Researcher: The surface this nanobody covers is an almost entirely helical patch of the terminase small subunit from Comamonas, where nonpolar side chains lie among charged and polar ones.

The target sequence is: MNHCRPYEEGETLKDGFDTLDAFTRLHERTGTEDDFLRVSAALNVAMARAADIDQKLVDLIAPSHDVMNALRERYEQTKVMRLTPDEIAPVAEALNYAQTIMDASSPQQMLEAHNTVTRVQAEQARTKAKEKNHAG

The starting nanobody is: DVQLQESGGGLVQAGGSLRLSCAASGSVDGILILGWWRQAPGKEREFVARILGGIKIKLADSVKGRFTISIDSAENTLALQMNRLKPEDTAVYYCFAFSNGAYWGQGTQVTVSS

This is the structural model for those sequences.
């Protein structure tokens, strides 16, 4: 079920994997690391856009990040990428807010949010690379 | 997890200035949302200022033109420069970070006297 609107020209993620399909795999069966990353990316982009709109939206989405962190930690121990029944609602609610935010945002606003998340992730990767070289 | 420690609060006369600082345990350049919230006695915590992605700044209307928010990457700190302070700016000021979750500092008291 596709609820995401296409991003404007120049975006790297297009149809092929839907965030809702990835979420379905995480809670109705066993998902993959790609499913986890797609849901996490959607929540991060929504968070960046929410911060530009209203802190209340940030507060409403933030609990889903705790759930995704718990899932990652459990995956590292069990190698099973599956949400527990109690974890479904917080993620589903945050994804609903993410859809509402996207529907209320211009394509340019969503592109800026995506670019912001990408820049932050690149900085995190650069910092990790510096720590490895320094220790090594 | 991000650990946050505020400093720089104190007592200042109306019209004066104060600079708050927030030290972070992780790299400030890799934090999605960094900001300042405040809480006056008997009131809900309210937004003051934040930086999104280390670049995009937003300030509450009540502090625009008076407060400046910035990141010092060399010191790995978030700063809030508060000028032309008013008694209504009196509050506990909290540093906030969002990365893989939401993290708050313990707060620093700012008191602005007449």
């Amino acid at each position: 079920m596709n609820h995401c609107r296409p991003y404007e020209e120049g975006e790297t993620l297009k149809d092929g994997f839907d965030t809702l399909d990835a979420f379905t795999r995480l809670h109705e069966r066993t998902g993959t690391e790609d499913d986890f990353l797609r849901v996490s990316a959607a929540l991060n982009v929504a968070m960046a856009r929410a911060a530009d709109i209203d802190q209340k939206l940030v507060d409403l989405i933030a609990p889903s990040h705790d759930v995704m962190n718990a899932l990652r930690e459990r995956y590292e121990q069990t190698k099973v990428m599956r949400l527990t029944p109690d974890e479904i609602a917080p993620v589903a609610e945050a994804l609903n807010y993410a859809q509402t935010i996207m529907d209320a945002s211009s394509p340019q606003q969503m592109l800026e949010a995506h670019n912001t998340v990408t820049r932050v992730q690149a900085e995190q990767a650069r910092t990790k690379a510096k720590e490895k070289n320094h220790a090594g | 997890d991000v650990q946050l420690q505020e400093s720089g609060g104190g007592l200042v006369q109306a019209g004066g200035s104060l600079r708050l600082s927030c030290a972070a345990s992780g790299s400030v350049d890799g934090i999605l949302i960094l900001g300042w919230w405040r809480q006056a006695p008997g009131k809900e915590r309210e937004f003051v200022a934040r930086i999104l992605g280390g670049i995009k700044i937003k300030l509450a209307d009540s502090v625009k033109g008076r407060f400046t928010i910035s990141i010092d990457s060399a010191e790995n700190t978030l700063a809030l420069q508060m000028n032309r302070l008013k008694p209504e700016d009196t509050a506990v000021y909290y540093c906030f970070a969002f990365s893989n979750g939401a993290y708050w500092g313990q707060g620093t008291q700012v008191t602005v006297s007449s």

How does the nanobody sit on that patch?

Modeller: CDR1 reaches target M47, V58 and Q124, CDR2 lies by target D52 and R119, and CDR3 meets target H65 and N69. All structures and binding effects here are computed, with no experimental measurement behind them. Numbering runs sequentially along each chain, without an antibody scheme. Each variant is compared with the parent, the best design so far.

Researcher: What happens with F to E at position 96 and F to V at position 98?

Modeller: The pair is predicted to be severely damaging. In the parent's CDR3, F96 grazes target Q55, while F98 rests against target M47, A62 and H65. The variant has no reliable placement. Valine may be too short to cover that patch, but the new charge could also contribute.

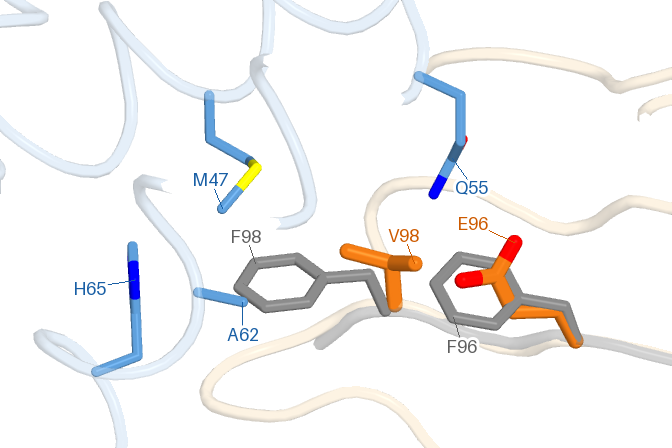
F to E at position 96 and F to V at position 98, overlaid on the parent's pose near target M47, Q55, A62 and H65, with old side chains gray, new ones orange and target residues blue. Only one of the repeated predictions is pictured each time, with dashes for its possible hydrogen bonds; the description keeps to bonds found in a majority of the models.

Researcher: And L to F at position 32 with I to L at position 33?

Modeller: These edits are predicted to impair binding greatly. Both CDR1 residues touch target M47, with L32 also meeting target A48, and I33 target A51 and V58. The new contacts are uncertain, but since both replacements remain hydrophobic, shape probably matters here.

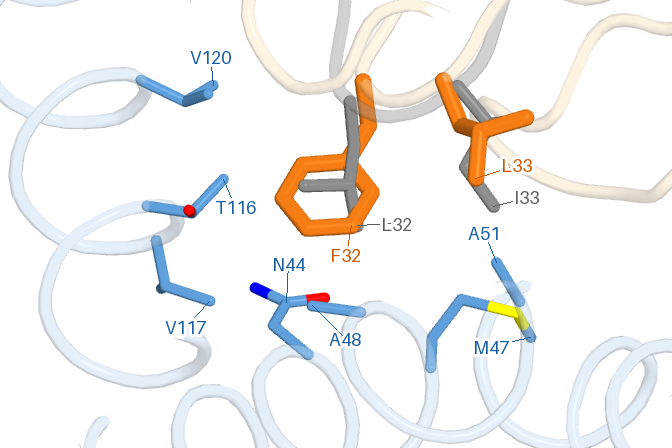
L to F at position 32 and I to L at position 33, near target M47, A48 and A51.

Researcher: What about I to L at position 33 with F to W at position 98?

Modeller: Heavy damage is predicted, with no dependable pose. Binder I33 and F98 share target M47 as a partner. Moving a branch and enlarging a ring could each disturb that fit, and their effects cannot be separated.

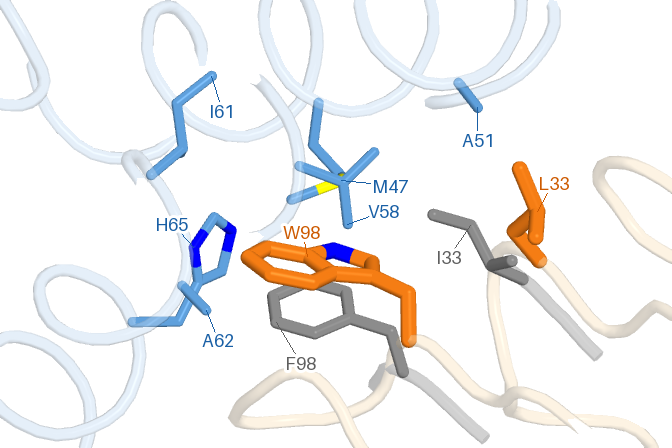
I to L at position 33 and F to W at position 98, with target M47, V58, A62 and H65.

Researcher: How does G to V at position 101 fare?

Modeller: It is predicted to be damaging. This CDR3 glycine only brushes target D66, and the valine cannot be placed with confidence, so contacts explain little. The loop may need glycine's backbone freedom.

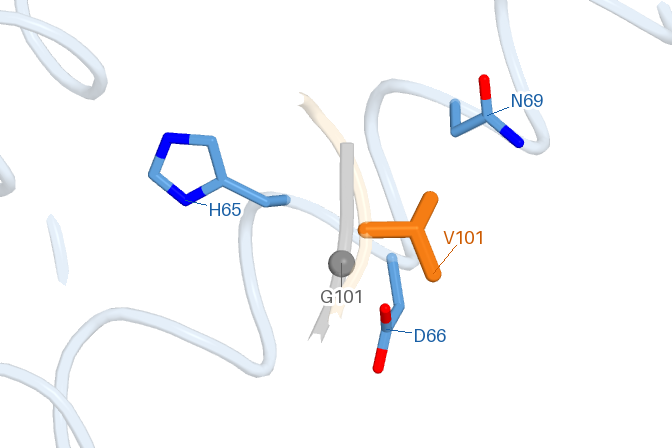
G to V at position 101, beside target H65, D66 and N69.

Researcher: Suppose the edits are I to G at position 55 and N to S at position 100?

Modeller: Binding is predicted to be strongly impaired. In CDR2, I55 leans on target R119, and in CDR3, N100 makes a backbone hydrogen bond to target N69. Glycine removes the packing side chain, whereas serine could in principle keep a backbone bond. With the pose unresolved, neither edit can be singled out.

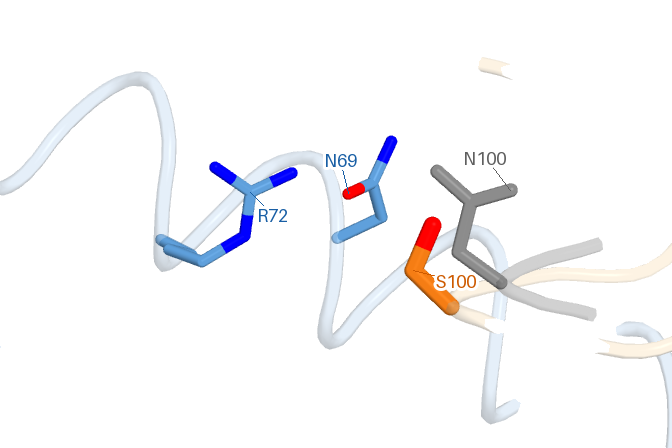
N to S at position 100, near target N69 and R72.

Researcher: What does G to N at position 53 do alone?

Modeller: It is predicted to be very damaging. The backbone of G53, in CDR2, hydrogen bonds to target R119. No trustworthy arrangement emerges for asparagine, perhaps because a side chain crowds that close approach.

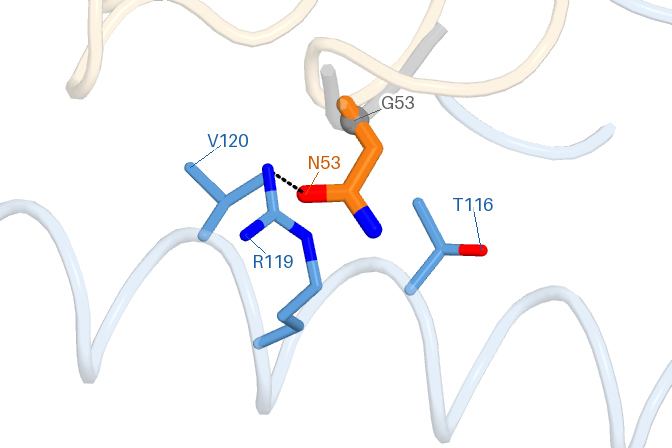
G to N at position 53, with target T116, R119 and V120.

Researcher: And G to Y at position 53?

Modeller: Tyrosine is also predicted to impair binding severely, leaving the bond to target R119 in doubt. A small amide and a large ring both fare badly, which suggests a need for glycine's size or backbone angles.

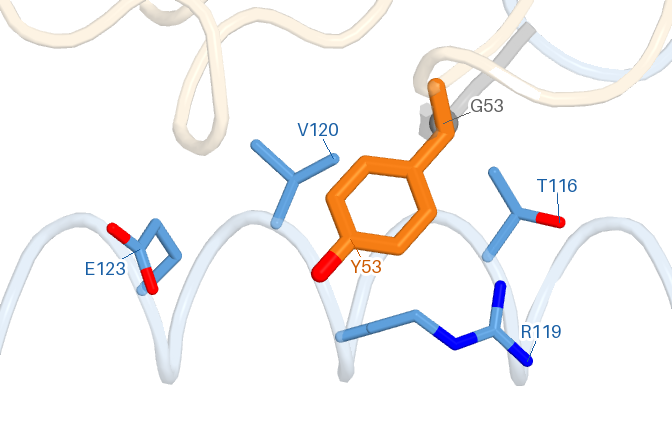
G to Y at position 53, among target T116, R119, V120 and E123.

Researcher: What comes of S to D at position 27 with I to F at position 33?

Modeller: This variant is predicted to be highly damaging, and its pose is unsettled. S27 in CDR1 lightly touches target E123 and T127, so aspartate might be repelled by the glutamate. Phenylalanine might also overfill the space binder I33 occupies against target M47, A51 and V58.

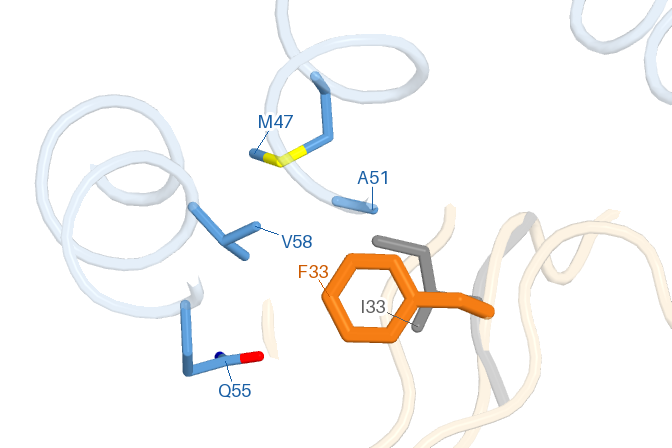
I to F at position 33, near target M47, A51, Q55 and V58.

Researcher: How about G to L at position 53 and S to L at position 99?

Modeller: The prediction is a large impairment, without a credible pose. Binder G53 bonds to target R119, while S99 in CDR3 just reaches target Q124. Losing the glycine could suffice, given the single edits there, so the effect at position 99 is unknown.

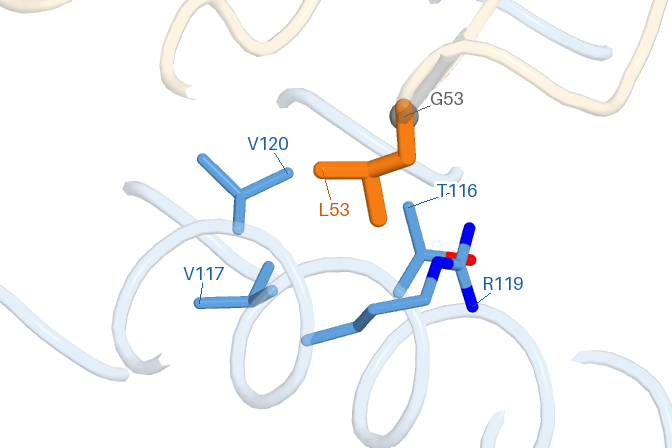
G to L at position 53, overlaid on the parent's pose beside target T116, R119 and V120.

Researcher: What about G to R at position 30?

Modeller: That edit is predicted to impair binding. G30 in CDR1 hydrogen bonds through its backbone to target Q124. Although target E123 offers an opposite charge nearby, there is no reliable pose to support a salt bridge. Arginine's bulk may disturb the loop.

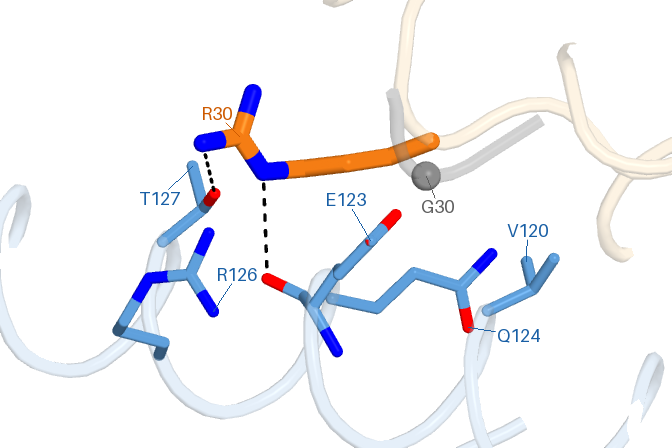
G to R at position 30, with target E123, Q124, R126 and T127.

Researcher: And F to D at position 98 with N to D at position 100?

Modeller: Together they are predicted to be damaging. Binder F98 covers target M47, A62 and H65, and binder N100 bonds to target N69. Where the aspartates would sit is unclear, but charge seems a poor substitute for a ring on that largely nonpolar patch. The starting design remains the parent.

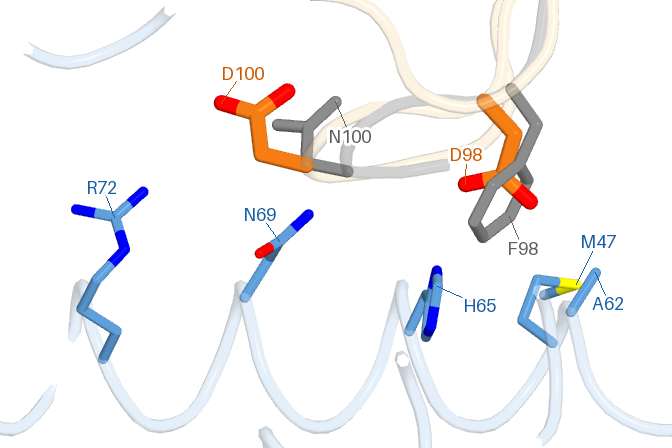
F to D at position 98 and N to D at position 100, near target M47, A62, H65 and N69.

Researcher: What happens with D to N at position 29 and K to R at position 56?

Modeller: The pair is predicted to be advantageous and is carried forward. In CDR1, D29 lies against target E123, acid beside acid, and N29 keeps the contact without the like charge. In CDR2, K56 forms salt bridges with target D52 and E112. R56 keeps the bridge to D52, gives up packing there and the bridge to E112, and gains a hydrogen bond to target T116. Relieved repulsion and arginine's wider hydrogen bonding are both plausible causes.

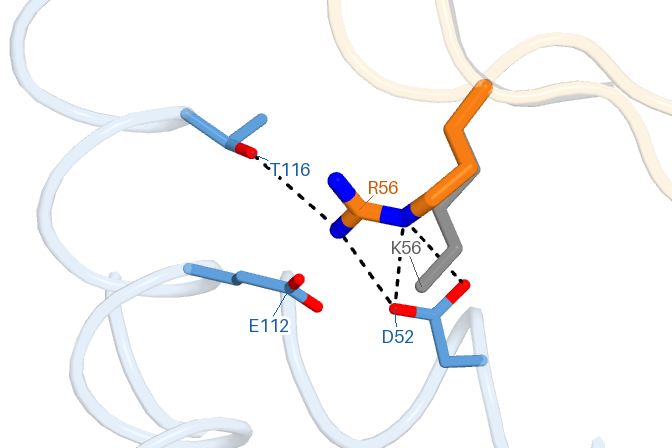
K to R at position 56, with target D52, E112 and T116.

Researcher: How do L to S at position 52 and F to Y at position 98 fare?

Modeller: They are predicted to impair binding sharply, and the variant cannot be reliably positioned. In this parent, L52 of CDR2 contacts target A48, A51 and T116, and serine would offer less nonpolar surface. Tyrosine adds a hydroxyl that may fit poorly by target M47, A62 and H65.

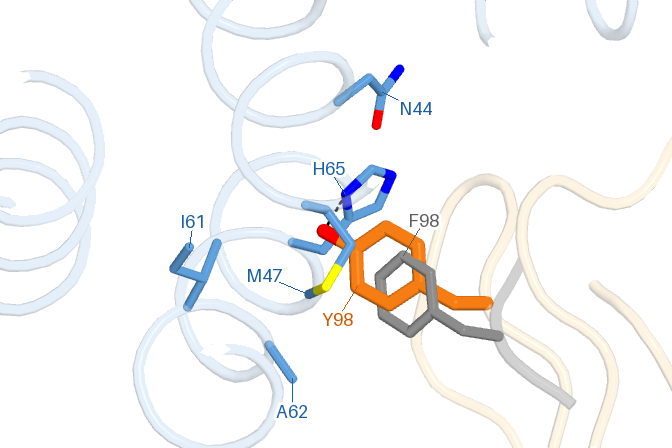
F to Y at position 98, near target M47, I61, A62 and H65.

Researcher: What about R to W at position 50 with S to D at position 99?

Modeller: This variant is predicted to improve binding and becomes the parent. R50 in CDR2 hydrogen bonds to the backbone of target A51 and forms a salt bridge with target D52. W50 loses the bridge but keeps the hydrogen bond, and spreads its ring over target A51, Q55 and V58. Binder D99 turns a glancing contact with target Q124 into a hydrogen bond. Elsewhere, binder R56 gains packing against target D52 and E112, while binder L32 loses target A48. Either edit, or both, could supply the benefit.

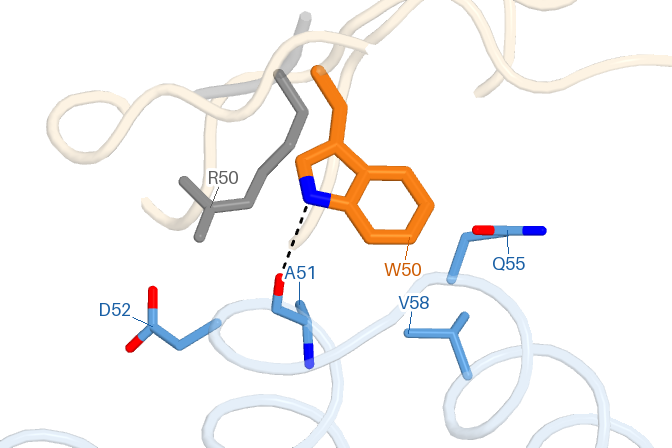
R to W at position 50, beside target A51, D52, Q55 and V58.

Researcher: And I to T at position 31 with L to S at position 32?

Modeller: Severe damage is predicted. Binder I31 skims target V120, and binder L32 still sits against target M47. The new contacts are undetermined, but two smaller, polar side chains may weaken that packing or the shape of CDR1.

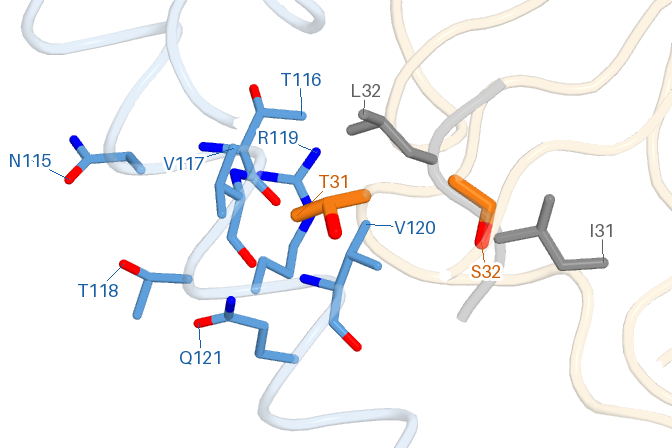
I to T at position 31 and L to S at position 32, overlaid on the parent's pose near target T116, V117 and V120.

Researcher: What does L to I at position 32 do by itself?

Modeller: It is predicted to be strongly damaging, with no convincing pose. Isoleucine matches leucine in size and hydrophobicity but branches closer to the backbone, so the fit against target M47 appears to depend on leucine's shape.

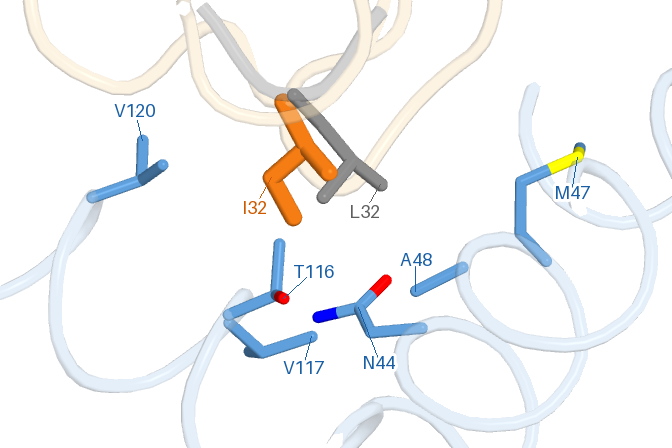
L to I at position 32, with target N44, M47, A48 and V120.

Researcher: And L to V at position 52?

Modeller: Valine is predicted to improve binding greatly, and the edit is kept. Binder L52 touches target A48, A51, D52 and T116, whereas V52 retains only the alanines. The contacts alone do not explain the gain. Perhaps a compact, still nonpolar side chain lets CDR2 settle more comfortably.

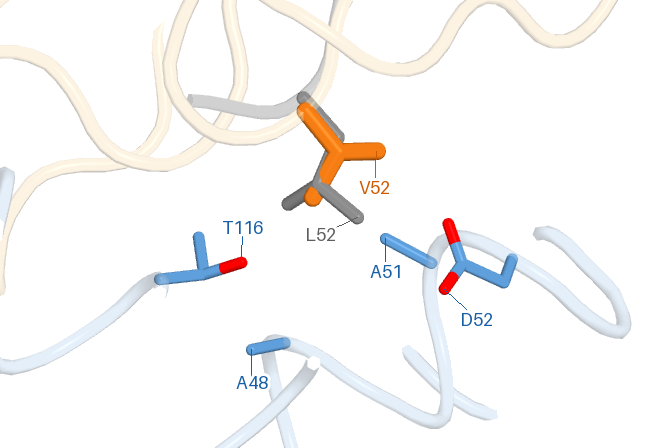
L to V at position 52, near target A48, A51, D52 and T116.

Researcher: What comes of S to D at position 27 with L to I at position 32?

Modeller: Binding is predicted to be badly impaired, and the pose is uncertain. In this parent, S27 lies against target E123 and hydrogen bonds to it, and L32 meets target M47 and A48. Aspartate could bring repulsion, though the isoleucine edit, very damaging alone in the previous parent, may be enough.

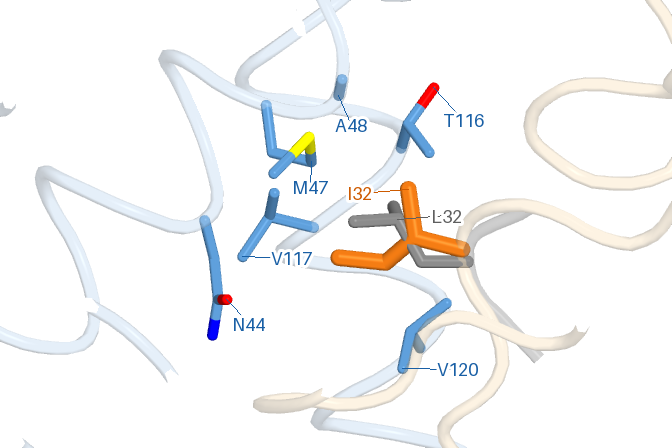
L to I at position 32, among target M47, A48, T116 and V120.

Researcher: Which design is best overall?

Modeller: It is the one carrying N29, W50, V52, R56 and D99, predicted to bind far better than the start, with a confidently modelled interface.

Its sequence is: DVQLQESGGGLVQAGGSLRLSCAASGSVNGILILGWWRQAPGKEREFVAWIVGGIRIKLADSVKGRFTISIDSAENTLALQMNRLKPEDTAVYYCFAFDNGAYWGQGTQVTVSS

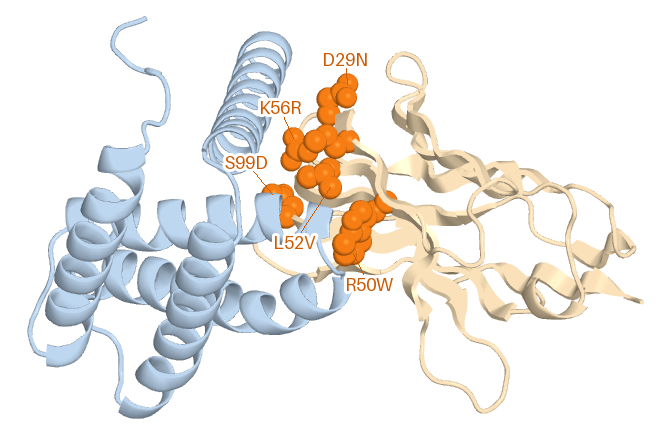
The whole final complex, with the target pale blue, the binder pale orange and side chains that differ from the start as orange spheres.

Researcher: So what does this target want from a binder?

Modeller: The predictions favor a closely fitted nonpolar core, with binder L32, I33 and F98 around target M47, and an aromatic W50 and compact V52 by target A51. They favor glycine at binder positions 30 and 53, whose backbones bond to target Q124 and R119. At the rim, the preferred design has neutral S27 and N29 beside target E123, R56 paired with target D52, and D99 bonded to target Q124, though these choices, like W50, I33 and F98, rest on combined edits. The predictions argue against replacing glycine at binder positions 30, 53 or 101, reshaping L32, and, less directly, placing acids beside target E123 or polar side chains in the core.